# Antibody variants against a clostridial GntR-family regulator

The target is a GntR-family transcriptional regulator from Clostridium: MIKIIFDSETPIYLQLKNEIIKAIARGELEDGESLPSIRDLSVDIGVNLHTINKAYNLLKDEGYLIIDRRKGAIVNIKKNSKEEFIKSIDEDIEVFVSSCICKGVSKNEINKIISDKYDFIKK

The starting antibody Fv, with heavy (H:) and light (L:) chains each numbered sequentially, is: VH: QVQLVQSGAEVKKPGASVKVSCKASGYSFSNLLINWMRQAPGQGLEWMGWILTKDRKTTYADKFQGRVTFTLDTSISTAYMELSRLRSDDTAVYYCARLIYNSRTGDSTEIWGQGTLVTVSS VL: DVVMTQSPLSLPVTLGQPASISCRSSQSPSKFFTNTAPHWYLQKPGQSPQLLIYEVSNRASGVPDRFSGSGSGTDFTLKISRVEAEDVGVYYCMQLAGLRRTFGQGTKLEIK

All structures and effects on binding are computed predictions, and none comes from experiment.

## L:F32->Y

The edit L:F32->Y, in CDR-L1, is predicted to leave binding about the same. It adds a hydroxyl to the aromatic ring, but neither design can be placed reliably on the target, so their contacts cannot be compared. The starting design remains the parent, meaning the best design so far, on which the next mutant is built.

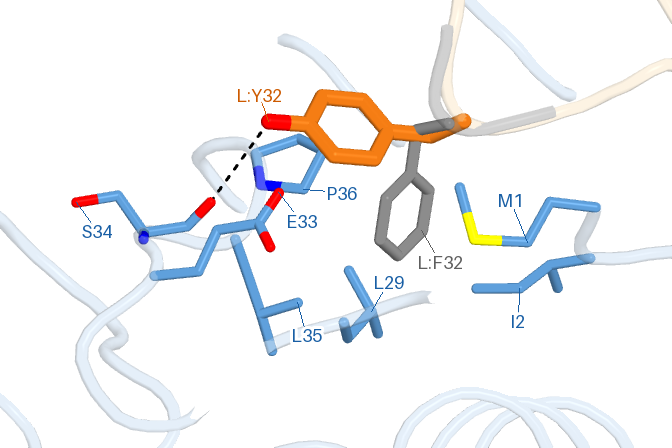
L:F32->Y with target M1, I2, L29 and P36, showing the old side chain in gray, the new one in orange and target residues in blue. Dashes in these pictures mark polar contacts in a single prediction; only those that persist from model to model count as bonds in the text.

## H:N31->D

In CDR-H1, H:N31->D is predicted to impair binding. A neutral amide becomes a negatively charged carboxylate of similar size. With the placement of both designs uncertain, no contact explains the loss, and the parent stays.

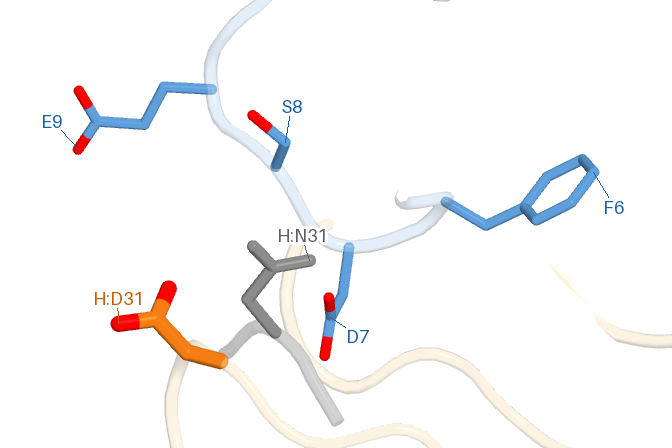
H:N31->D with target F6, D7, S8 and E9.

## H:N102->D and L:G98->A

Together, H:N102->D in CDR-H3 and L:G98->A in CDR-L3 are predicted to improve binding greatly. Unlike its parent, this mutant adopts a well-defined position on the target. L:A98 forms a backbone-to-backbone hydrogen bond with D44 in a target helix, while H:D102 makes no consistent contact.

Glycine could form the same bond, but alanine restricts backbone freedom and may hold the loop in a suitable shape. This is an inference, since neither edit is tested alone. Both pass into the new parent.

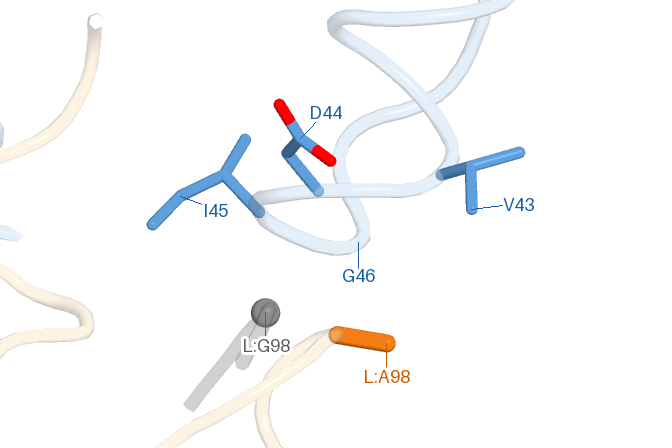
L:G98->A with target V43, D44, I45 and G46.

## H:Y101->P and H:S103->T

Predicted binding is little changed by the CDR-H3 pair H:Y101->P and H:S103->T. The parent's tyrosine lies against target K3 and I5, whereas proline only grazes I5 and D7. At H:103, serine's faint contact with I5 gives way to a hydrogen bond from threonine to K3.

Elsewhere, H:D102 settles against target I5 and H:R104 gains a salt bridge to E19, while L:N35 loses its packing on I4. Gains and losses may cancel, and neither edit is kept.

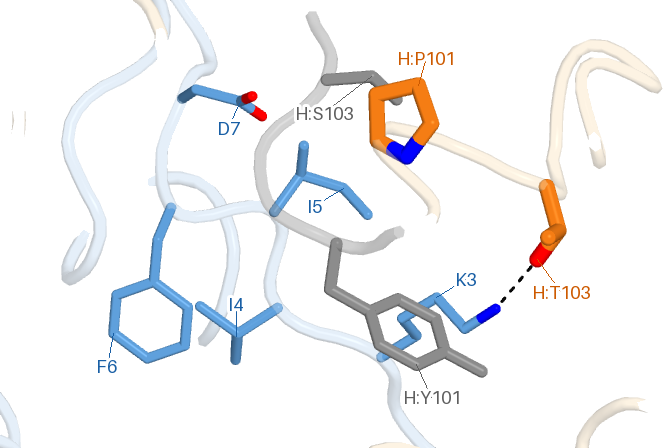
H:Y101->P and H:S103->T with the target segment from K3 to D7.

## L:F32->W and L:F33->Y

Combining L:F32->W and L:F33->Y in CDR-L1 is predicted to impair binding severely. In the parent, L:F32 rests against target M1, I2, I20, P36 and L41 and shares a backbone hydrogen bond with I2. L:F33 lies among I2, I4, L16, L41, D44 and I45. The two rings thus cover a largely hydrophobic surface formed by the target's N-terminal segment and helices.

The mutant has no dependable binding geometry. Larger rings bearing polar groups may fit this surface poorly, though the pair does not reveal which edit is responsible. The parent is retained.

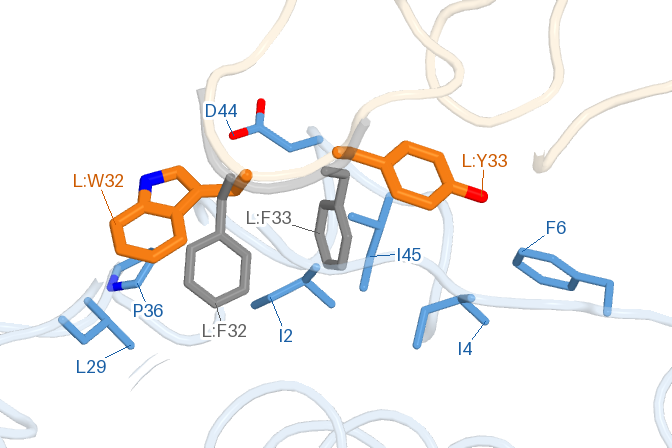
L:F32->W and L:F33->Y with target I2, I4, F6, L29, P36, D44 and I45.

## H:D102->R

Reversing a CDR-H3 charge with H:D102->R makes no appreciable difference to predicted binding. Neither side chain holds a lasting contact with the target. A negative charge here therefore seems unnecessary, which points indirectly to L:G98->A as the source of the earlier gain. The parent keeps H:D102.

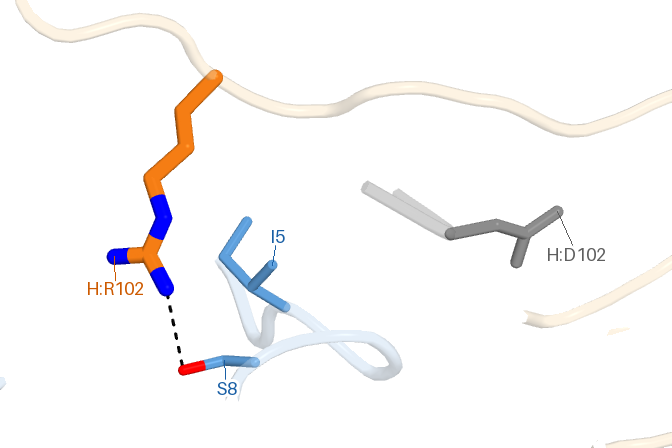
H:D102->R with target I5 and S8, the old binder superimposed on the new pose.

## L:L99->Q

With L:L99->Q in CDR-L3, predicted binding stays level with the parent's. Leucine touches target F6 and G46 and makes a backbone-to-backbone hydrogen bond with I45. Glutamine preserves only the packing against F6, perhaps through its methylene groups. The other two contacts appear dispensable, but the edit offers no advantage and is dropped.

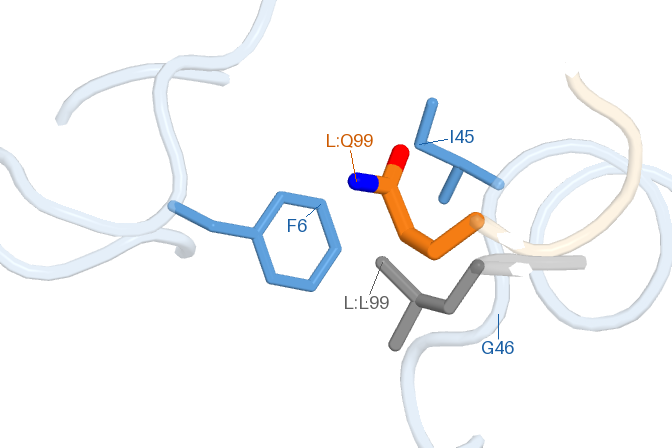
L:L99->Q with target F6, I45 and G46.

## L:F33->Y

On its own, L:F33->Y is predicted to impair binding sharply. The parent's ring nestles among target I2, I4, L16, L41, D44 and I45, while the mutant can no longer be positioned with confidence. The only addition is a hydroxyl, which may lack room or shed water without finding a hydrogen-bond partner. This edit could by itself account for the loss seen when it accompanies L:F32->W, and it is discarded.

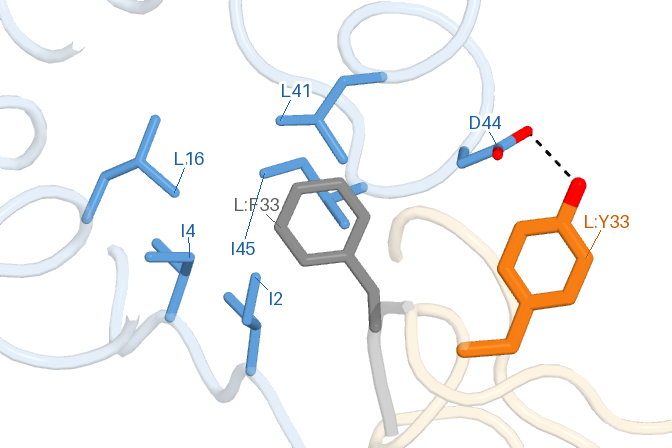
L:F33->Y with target I2, I4, L16, L41, D44 and I45.

## L:F33->A

Shortening the same side chain with L:F33->A is predicted to impair binding greatly. Again the model gives no reliable placement. A methyl group presumably cannot fill the space that the ring occupies among the target's leucines and isoleucines. Taken with the tyrosine mutant, this suggests that the site needs both bulk and a nonpolar tip. L:F33 stays.

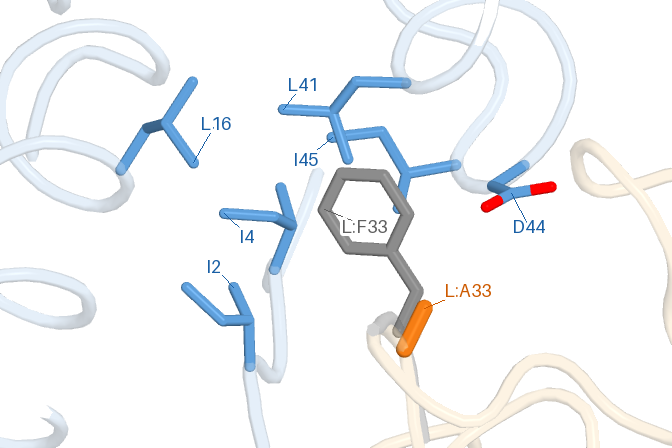
L:F33->A with target I2, I4, L16, L41, D44 and I45.

## L:L99->M

The CDR-L3 edit L:L99->M is predicted to improve binding. Like glutamine, methionine keeps the contact with target F6 while giving up leucine's contact with G46 and backbone bond to I45. Unlike glutamine, it also packs against I45. Its flexible, unbranched, nonpolar side chain may bridge the two hydrophobic residues better than branched leucine or polar glutamine can. This mutant becomes the parent.

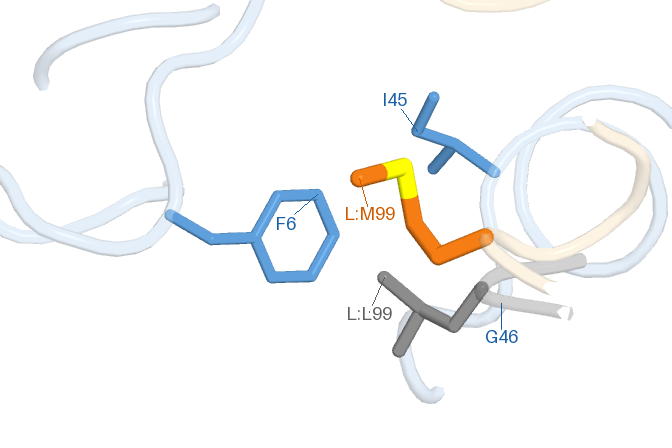
L:L99->M with target F6, I45 and G46.

## H:N31->K and H:L52->M

Pairing H:N31->K in CDR-H1 with H:L52->M in CDR-H2 leaves predicted binding essentially unchanged. H:N31 lies against target D7 and hydrogen-bonds to the backbone of D7 and S8. Lysine trades these contacts for packing and a salt bridge with E9. Methionine makes fuller contact with target F6 than leucine does, while L:N35 loses its packing on I4.

The new contacts may simply compensate for the old, so an added salt bridge need not mean a net gain. Neither edit is carried forward.

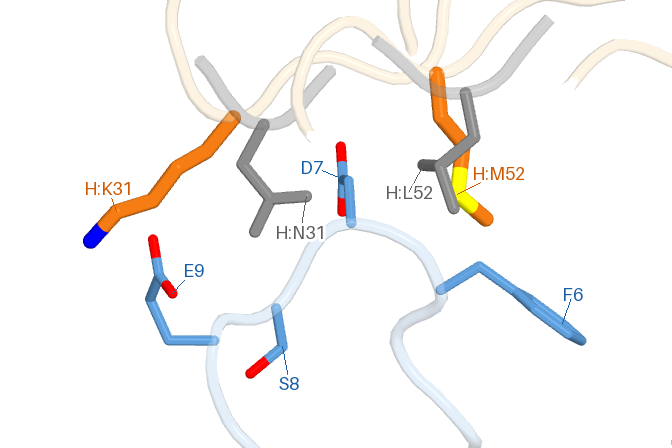
H:N31->K and H:L52->M with target F6, D7, S8 and E9.

## L:T34->I and L:A60->V

A mutant carrying L:T34->I in CDR-L1 and L:A60->V in CDR-L2 is predicted to improve binding. Isoleucine preserves threonine's packing on target M1 and its backbone-to-backbone bond with I2. It gives up the side-chain hydrogen bond to the I2 backbone and gains packing against K3, plausibly along the lysine's hydrocarbon stem.

Neither alanine nor valine at L:60 consistently touches the target. The contacts make L:I34 the likelier contributor, although an indirect effect of L:V60 cannot be excluded. Both edits enter the parent.

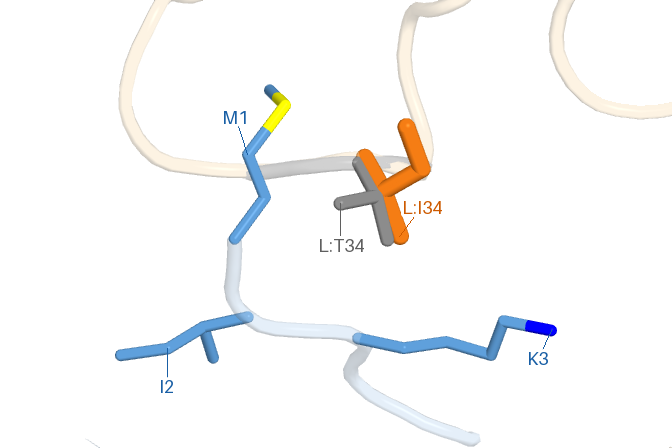
L:T34->I with target M1, I2 and K3.

## L:F32->Y and L:N35->D

The CDR-L1 edits L:F32->Y and L:N35->D are together predicted to impair binding severely. Tyrosine keeps the backbone bond to target I2 and the contact with P36, but exchanges packing on I2, I20 and L41 for L29. Aspartate keeps asparagine's contact with K3 and hydrogen bond to the I4 backbone, while its other packing shifts from I45 to I4.

Nearby, L:S30 loses its hydrogen bond and packing with target D44, and L:F33 also loses D44. The loop appears to loosen from the helices, and a new hydrogen bond from H:S108 to target K3 does not make up the difference. The effect cannot be assigned to one edit, and both are dropped.

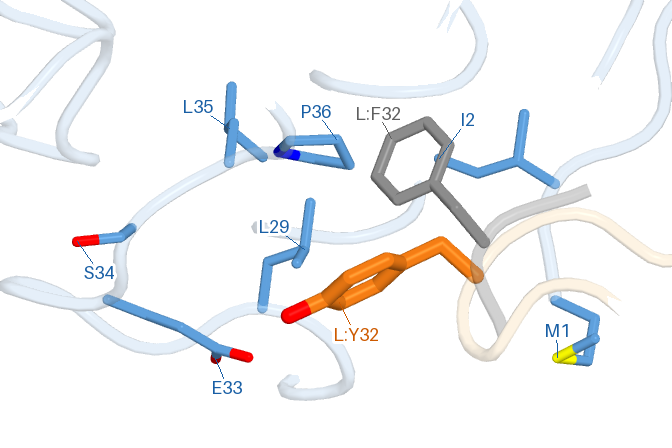
L:F32->Y with target M1, I2, L29 and the segment from E33 to P36.

## H:N31->H and L:F32->Y

When H:N31->H accompanies L:F32->Y, the pair is predicted to impair binding. Histidine rests against target E9, giving up asparagine's packing on D7 and hydrogen bonds to the D7 and S8 backbone. Tyrosine retains P36, L41 and the backbone bond to I2, but no longer packs against I2 or I20. H:L52 gains contact with target F6.

Either edit could be costly, and the parent stands. The neutral result for L:F32->Y in the starting design may reflect that design's lack of a settled interface to disturb.

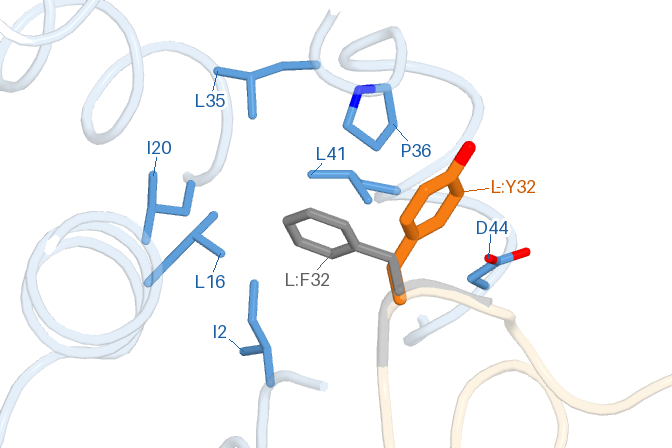
L:F32->Y with target I2, L16, I20, P36 and L41.

## H:L52->F and L:T36->E

Introducing H:L52->F in CDR-H2 with L:T36->E in CDR-L1 is predicted to impair binding greatly. Phenylalanine lies against target F6, which leucine only brushes. At L:36, threonine's light touch on target D44 is replaced by a carboxylate close to that acidic residue. L:S30 loses its hydrogen bond and packing with D44, L:F33 loses target L16, and H:S108 gains a hydrogen bond to K3.

Charge repulsion that displaces CDR-L1 is a plausible cause, although the edits are not tested separately. Neither is kept.

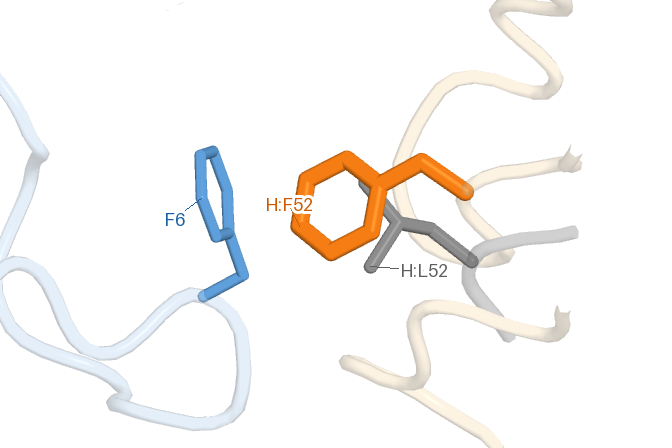
H:L52->F with target F6.

## What the target asks of a binder

The best design carries H:N102->D, L:T34->I, L:A60->V, L:G98->A and L:L99->M. It has a confidently modelled interface and is predicted to bind far better than the starting design.

Its sequence is: VH: QVQLVQSGAEVKKPGASVKVSCKASGYSFSNLLINWMRQAPGQGLEWMGWILTKDRKTTYADKFQGRVTFTLDTSISTAYMELSRLRSDDTAVYYCARLIYDSRTGDSTEIWGQGTLVTVSS VL: DVVMTQSPLSLPVTLGQPASISCRSSQSPSKFFINTAPHWYLQKPGQSPQLLIYEVSNRVSGVPDRFSGSGSGTDFTLKISRVEAEDVGVYYCMQLAAMRRTFGQGTKLEIK

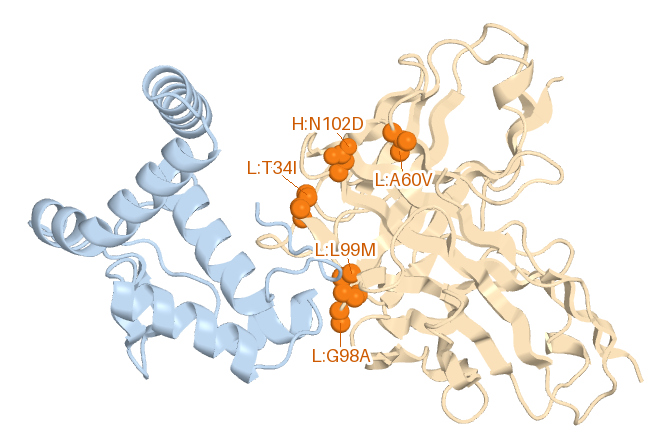
The whole final complex, with the target in pale blue, the binder in pale orange and side chains that differ from the start as orange spheres.

The predictions favor an interface centered on CDR-L1, with phenylalanines at L:32 and L:33 covering the hydrophobic surface around target I2, I4, L16, I20, L41 and I45. The evidence is clearest at L:33, where neither tyrosine nor alanine is tolerated. Alongside them, L:I34 and L:N35 hydrogen-bond to the target's N-terminal backbone and pack against K3. In CDR-L3, the favored combination is alanine at L:98, bonded through its backbone to target D44, and a flexible nonpolar methionine at L:99, spanning F6 and I45.

Polar contacts complete the modelled interface. The amide of H:N31 engages the backbone of target D7 and S8. L:S30 hydrogen-bonds to D44, and salt bridges join H:R98 to D7 and L:E55 to K3, although these three binder positions are untested. H:Y101 lies against target K3 and I5 but can be replaced when other contacts compensate, and H:102 accepts either charge.

The predictions argue against removing the L:33 ring or adding a hydroxyl to it, and against aspartate at H:31. With less certainty, because the edits come in pairs, they also disfavor larger or more polar rings at L:32 and acidic residues at L:35 or L:36, the latter close to target D44.